# Nanobody replacements against a DUF1905 domain-containing protein

The target was a DUF1905 domain-containing protein.

Target sequence: MELAFTGQVIEWRGPSPYYFVPVPEEESADIREVASLATYGWGVIPVDARIGAIEFTTSLFPKDGHYLLPLKAAVRKPQGLSAGDEVAIELTVRL

Starting nanobody, numbered sequentially: EVQLVESGGGLVQAGGSLRLSCVASGISISDDMLAWYRQPPGNERDWVATIIDDATFYADSVKGRFTVSRDNAKNTLYLQMNSLEPEDTATYYCWDQDNKIWGQGTLVTVSS

In silico complex, binder last:
Amino acid sequence: MELAFTGQVIEWRGPSPYYFVPVPEEESADIREVASLATYGWGVIPVDARIGAIEFTTSLFPKDGHYLLPLKAAVRKPQGLSAGDEVAIELTVRL
Amino acid sequence: EVQLVESGGGLVQAGGSLRLSCVASGISISDDMLAWYRQPPGNERDWVATIIDDATFYADSVKGRFTVSRDNAKNTLYLQMNSLEPEDTATYYCWDQDNKIWGQGTLVTVSS
């Protein structure tokens, strides 16, 4: 399943602060439907992602009925991404 | 050859502790997104914990009892499991998201 969306970079400042992009509601619902049919039924969803010229693999983390895309430093820093920035994201959810 | 090898599983009584290790060879895991999964008998594989950079994330069922960590000098991922319960019985697997490699698994059995 392939998805494309724009999201805003957020910084979650809990006990382990980290940067995420929330997946919008409509795309999150599509992912939930597919996840219920896949062998990966249990919280995190493995994806391939692309932001600009950078391709990377990661997992989506479920949060309050939505999914969060984590931005590891190796992806975020070369593109100069900070909290509040909007980014175009392409995801491939492998089934 | 590239592989991840888990160890530290075994039989333990409820309330006990185990520490699992996952040693990588043929690759460096120091910059990777690493995770632990577990597969209970007769069930599908469940996410347990993830470490990205310095941040750690846990499934609700293990939060407060399990701690994921890594030692980059030893190229090793760890899972400290405390206050074990029979429901924690499973084969535990390490996963390297960046290289898309599973370990072979280590069995943990928690008796009541």
């Amino acid at each position: 399943m392939e998805l494309a969306f724009t999201g805003q970079v957020i910084e979650w400042r809990g006990p382990s602060p980290y940067y995420f992009v929330p997946v919008p509601e409509e795309e999150s619902a599509d992912i939930r439907e597919v996840a219920s049919l896949a062998t990966y039924g249990w919280g995190v969803i493995p994806v391939d992602a692309r932001i600009g010229a950078i391709e990377f693999t990661t997992s989506l983390f479920p949060k309050d009925g939505h999914y969060l895309l984590p931005l590891k430093a190796a992806v975020r820093k070369p593109q100069g991404l900070s909290a509040g920035d909007e980014v175009a994201i392409e995801l491939t959810v492998r089934l | 050859e590239v592989q991840l090898v888990e160890s530290g599983g075994g039989l333990v009584q409820a309330g006990g502790s185990l520490r699992l290790s996952c040693v990588a060879s043929g690759i460096s895991i120091s910059d990777d997104m690493l995770a632990w999964y577990r597969q209970p008998p007769g069930n599908e594989r469940d996410w347990v914990a993830t470490i990205i950079d310095d941040a750690t994330f846990y499934a609700d069922s293990v939060k407060g009892r399990f701690t994921v960590s890594r030692d980059n000098a030893k190229n090793t991922l760890y899972l400290q499991m405390n206050s074990l319960e029979p429901e924690d019985t499973a084969t535990y697997y390490c996963w390297d998201q960046d290289n898309k490699i599973w370990g072979q698994g280590t069995l943990v059995t928690v008796s009541s």

However plausible, the structures and binding effects described here were computed, not measured.

## T50G+T56H+F57T

With T50G+T56H+F57T in CDR2, the binder was predicted to underperform the working design, at this point the starting sequence. Neither could be placed reliably on the target, so no contact explained the loss, and no single replacement could be blamed.

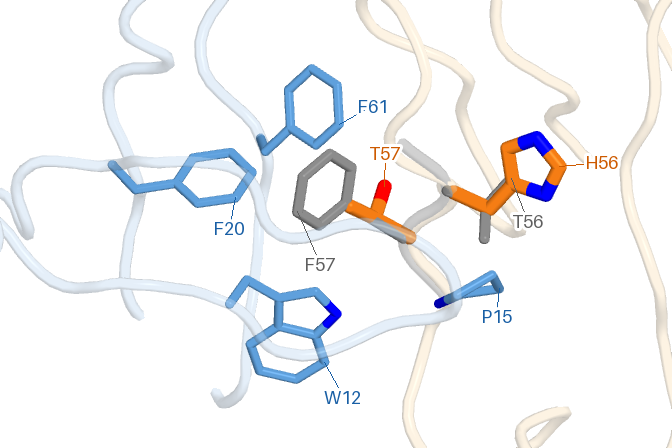
Binder F57T and T56H with target W12, P15, F20 and F61, the old binder overlaid on the new pose (old side chains gray, new orange, target blue). Here and below, any dashes link polar atoms that lie close in one sampled model; the description keeps to bonds found in a majority of the models.

## I52V+D53I

Benchmarked against the working design, I52V+D53I ranked lower for predicted binding. The pair shortened one CDR2 side chain and made its acidic neighbor hydrophobic, but the binding mode remained uncertain.

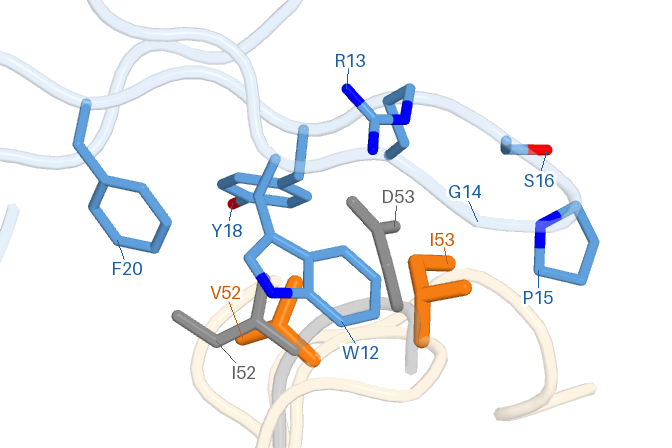
Binder D53I and I52V with target W12, S16, Y18 and F20, the old binder overlaid on the new pose.

## A55H

Against the working design, A55H lost on predicted affinity. An imidazole ring needs much more room than alanine's methyl, though the pose was too doubtful to establish crowding in CDR2.

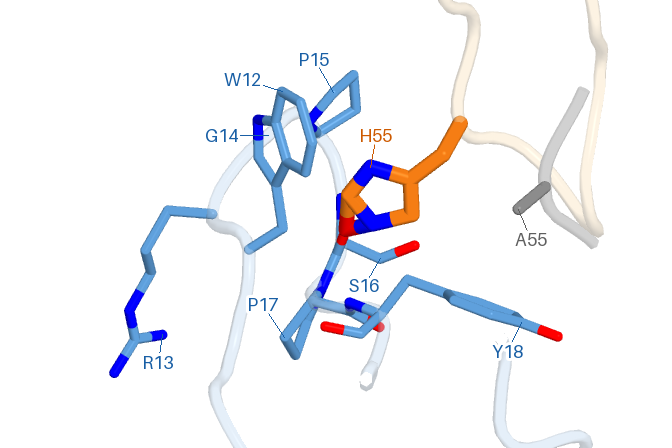
Binder A55H with target W12, P15, S16 and Y18.

## I52Y+D98W

Carrying I52Y+D98W, the binder was expected to fall short of the working design. Large aromatics entered both CDR2 and CDR3 and a negative charge disappeared, with no dependable interface emerging.

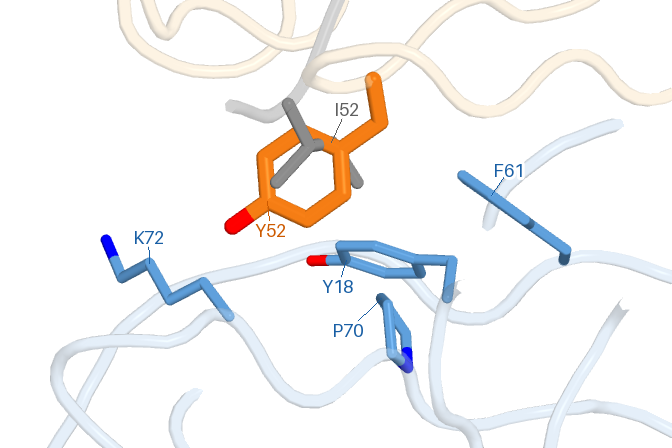
Binder I52Y with target Y18, F61, P70 and K72.

## I52T

I52T ranked below the working design for computed binding. Threonine kept isoleucine's beta branch but was smaller and more polar. Lost hydrophobic surface was a possible cause, unconfirmed by any trustworthy pose.

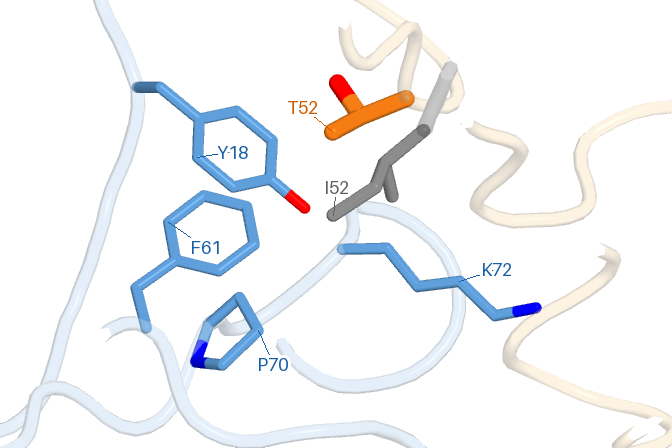
Binder I52T with target Y18, F61, P70 and K72.

## D53L

D53L lost to the working design on modelled affinity. Leucine roughly preserved aspartate's branching while removing its charge and hydrogen-bond acceptors. This trial, too, left the docking unresolved.

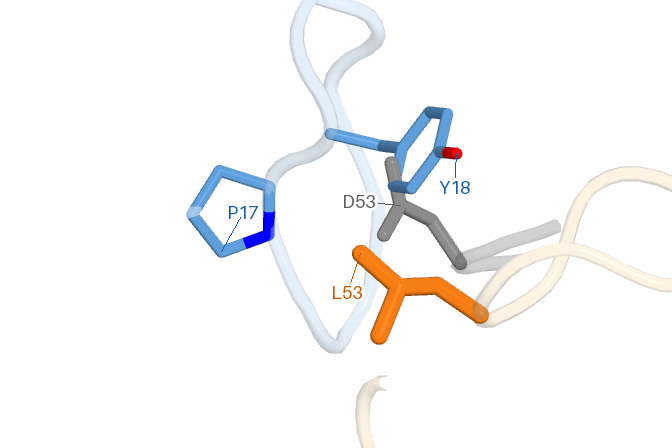
Binder D53L with target P17 and Y18, the old binder overlaid on the new pose.

## I52L

With I52L, the binder was predicted to trail the working design. The two residues are isomers, so shape may have mattered as well as hydrophobicity, although there were no reliable contacts to check.

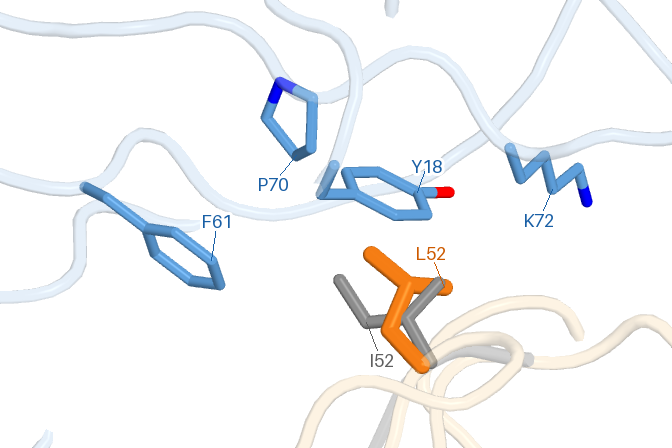
Binder I52L with target Y18, F61, P70 and K72.

## F57E

Measured by predicted binding, F57E ranked beneath the working design. A carboxylate replaced an aromatic ring in CDR2, and the nanobody's orientation stayed too uncertain to explain the result.

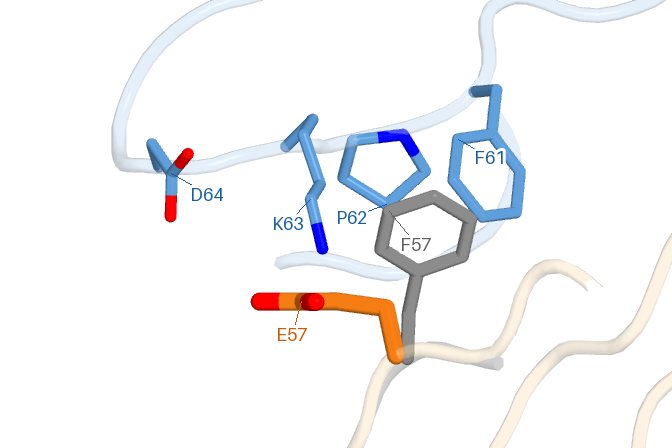
Binder F57E with target F61, P62, K63 and D64, the old binder overlaid on the new pose.

## D31L+D53F

Against the working design, D31L+D53F lost on computed affinity. Aspartates in CDR1 and CDR2 became hydrophobic together, and the extra nonpolar surface produced no convincing complex.

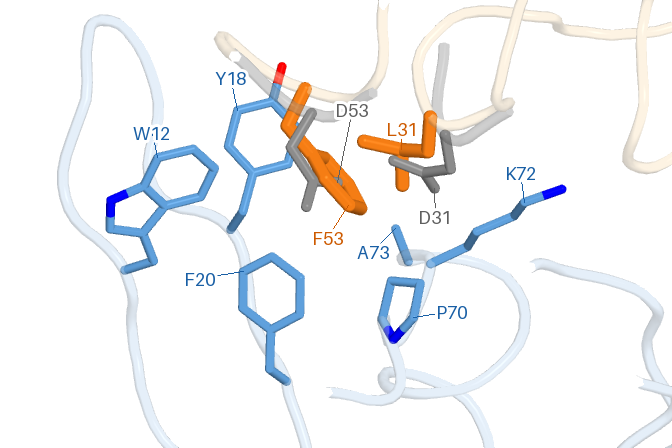
Binder D53F and D31L with target W12, Y18, K72 and A73, the old binder overlaid on the new pose.

## I52L+F57I

With I52L+F57I included, the binder was expected to underperform the working design. Both CDR2 positions stayed hydrophobic, and the pose stayed ambiguous. I52L had already lost alone, so this said little about F57I.

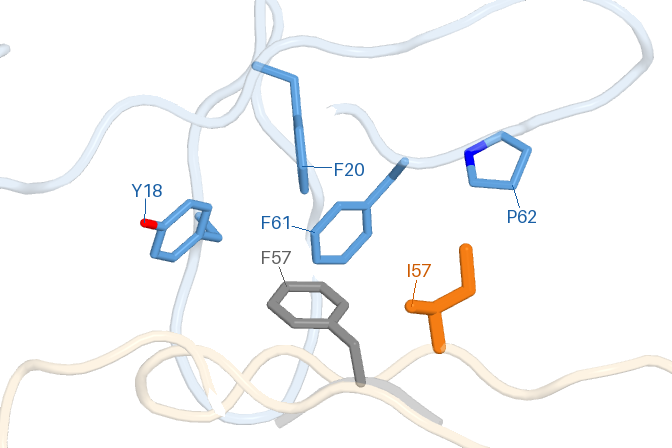
Binder F57I with target Y18, F20, F61 and P62.

## D98S

Benchmarked against the working design, D98S ranked lower for modelled binding. Removing this CDR3 charge may have cost an electrostatic attraction, but no credible pose showed a partner. The starting sequence remained the working design.

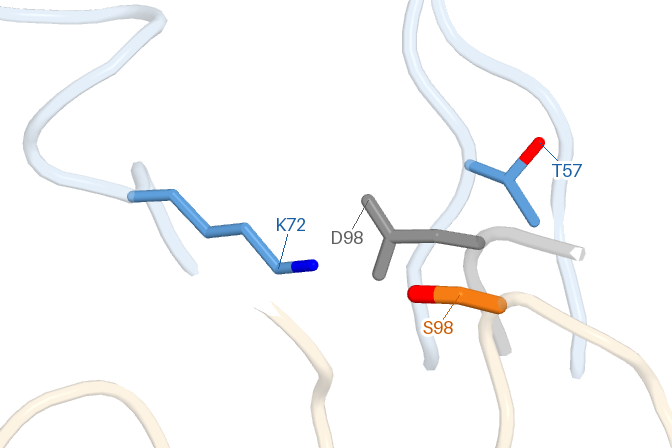
Binder D98S with target T57 and K72.

## Q97V

Q97V beat the working design on predicted affinity. A well-defined complex now appeared, with the binder's V97, in CDR3, resting against target strand residues T57 and T58. A compact valine probably suited the threonines' methyl groups better than a long, polar glutamine. Q97V was carried forward.

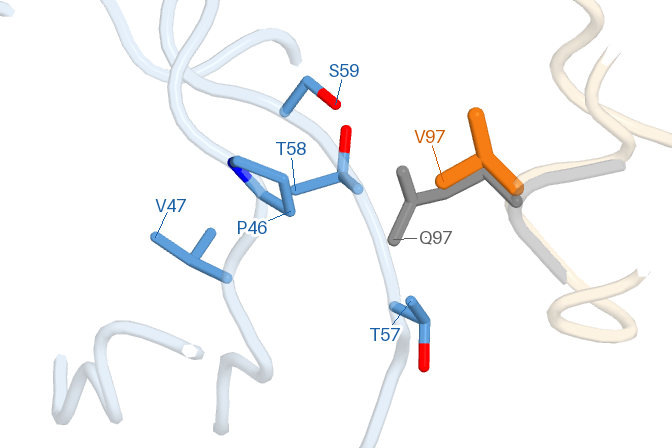
Binder Q97V with target P46, V47, T57, T58 and S59.

## D53M+V97Q

With D53M+V97Q, the binder was predicted to fall far behind the working design, and the defined pose was lost.

The binder's D53 had hydrogen-bonded to target Y18 and the backbone of A73, while lying against Y18 and K72. Methionine could not supply the same polar bonds, which might also explain the earlier results with hydrophobic residues here. However, restoring glutamine simultaneously undid the V97 packing, so the loss could not be assigned to D53M alone. Neither replacement was kept.

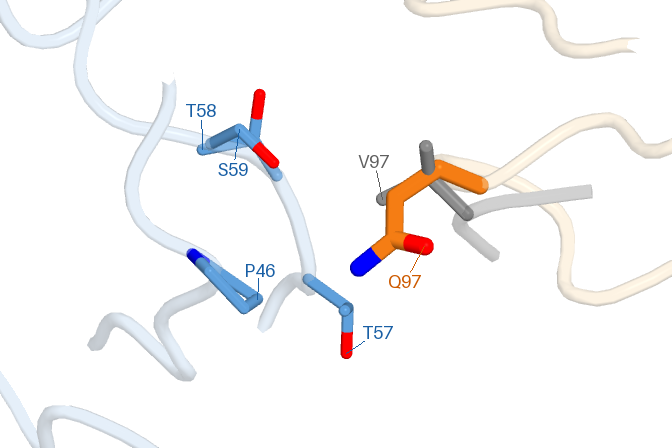
Binder V97Q with target P46, T57, T58 and S59.

## M33E

Benchmarked against the working design, M33E ranked far higher for predicted binding. The binder's M33, in CDR1, had leaned on target T58, S59 and F61. Glutamate gave up the F61 contact but still packed against T58, and it hydrogen-bonded to T58 and S59, including the S59 backbone.

This stretch of strand apparently rewarded a hydrogen-bond acceptor more than a hydrophobic side chain of similar reach. M33E joined the working design.

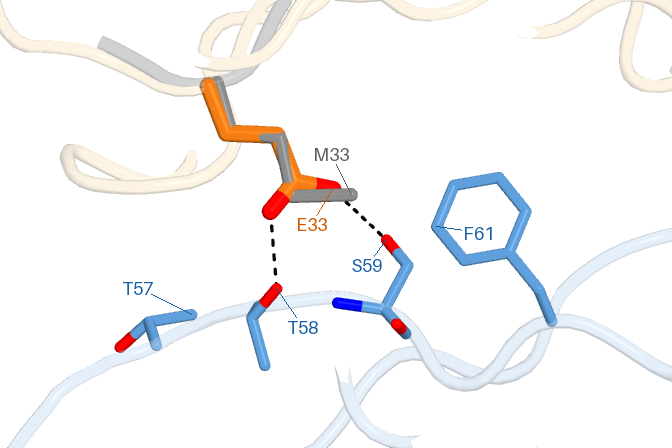
Binder M33E with target T57, T58, S59 and F61.

## F57L+W95N+K100R

Against the working design, F57L+W95N+K100R won on computed affinity. In CDR2, the binder's F57 had touched target Y18, F20 and F61, whereas leucine reached only F61. In CDR3, neither W95 nor N95 held a persistent target contact. Binder R100 did what lysine had done, forming a salt bridge with target D48 and lying against T57 and R94, despite sharing R94's positive charge.

These contacts did not account for the gain, and no replacement could be credited separately. All three were kept.

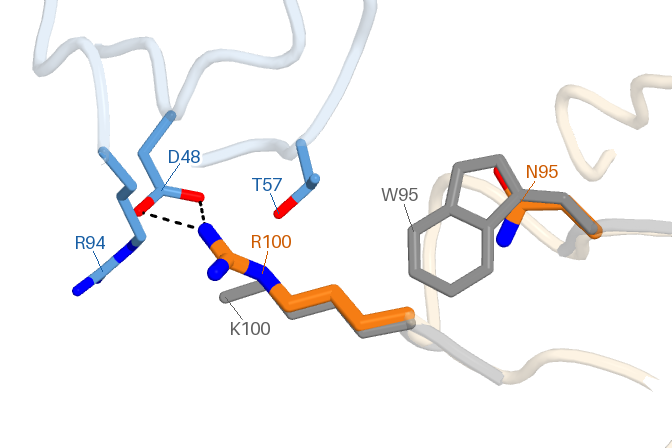
Binder K100R and W95N with target D48, T57 and R94.

## S28D+N99R

With S28D+N99R included, the binder was predicted to outbind the working design. Neither position 28 in CDR1 nor 99 in CDR3 engaged the target consistently, before or after. An indirect effect on loop conformation or electrostatics was possible, but the contacts offered no explanation. Both replacements were retained.

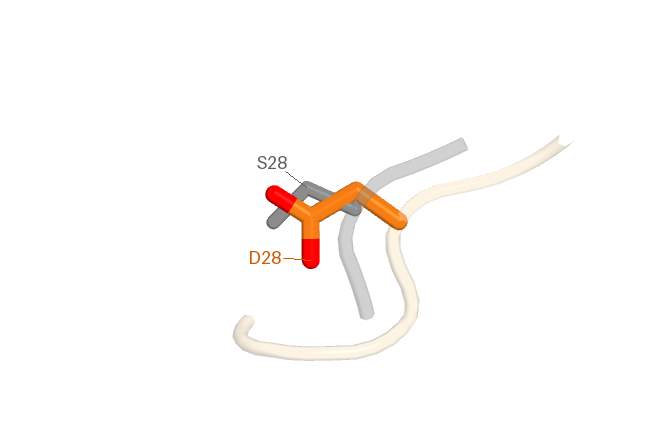
Binder S28D, with no target residue close enough to be drawn.

## What the target wants from a binder

The best design combined S28D, M33E, F57L, W95N, Q97V, N99R and K100R. It had a confidently modelled interface and was predicted to bind far better than the start.

Best design: EVQLVESGGGLVQAGGSLRLSCVASGIDISDDELAWYRQPPGNERDWVATIIDDATLYADSVKGRFTVSRDNAKNTLYLQMNSLEPEDTATYYCNDVDRRIWGQGTLVTVSS

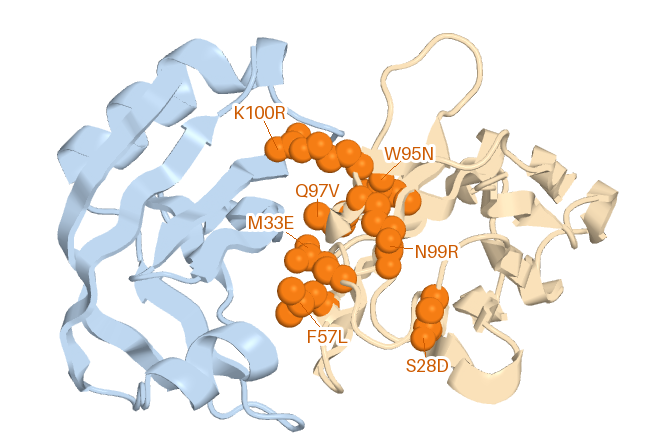
The whole final complex, with the target pale blue, the binder pale orange and side chains differing from the start as orange spheres.

The predictions most clearly favored two features along the target's T57–S59 strand: a compact hydrophobic residue at binder 97 and a hydrogen-bonding glutamate at binder 33. Each improved the design on its own.

Around target Y18, they favored keeping the binder's I52, D53 and A55. In the final model, I52 nestled against target Y18, P70 and K72, D53 hydrogen-bonded to Y18 and the A73 backbone, and A55 sat against Y18. Charges were paired, binder D98 with target K72 and binder R100 with target D48, while the backbone of binder D31 also hydrogen-bonded to K72.

Further packing came from binder T50 on target F61, and from binder L57 and N95, which in this model touched target F20 and Y40 respectively. The framework contributed too, with binder Y37 and W102 against target Y40 and binder W47 against target V44 and F61, although these residues were never varied.

The predictions argued against glutamine at binder 97, hydrophobic replacements for D53, bulk at 55, glutamate at 57, loss of the D98 charge and even conservative changes to I52. Most of these warnings came from uncertain poses, some with combined replacements, so their structural explanations remain inferences.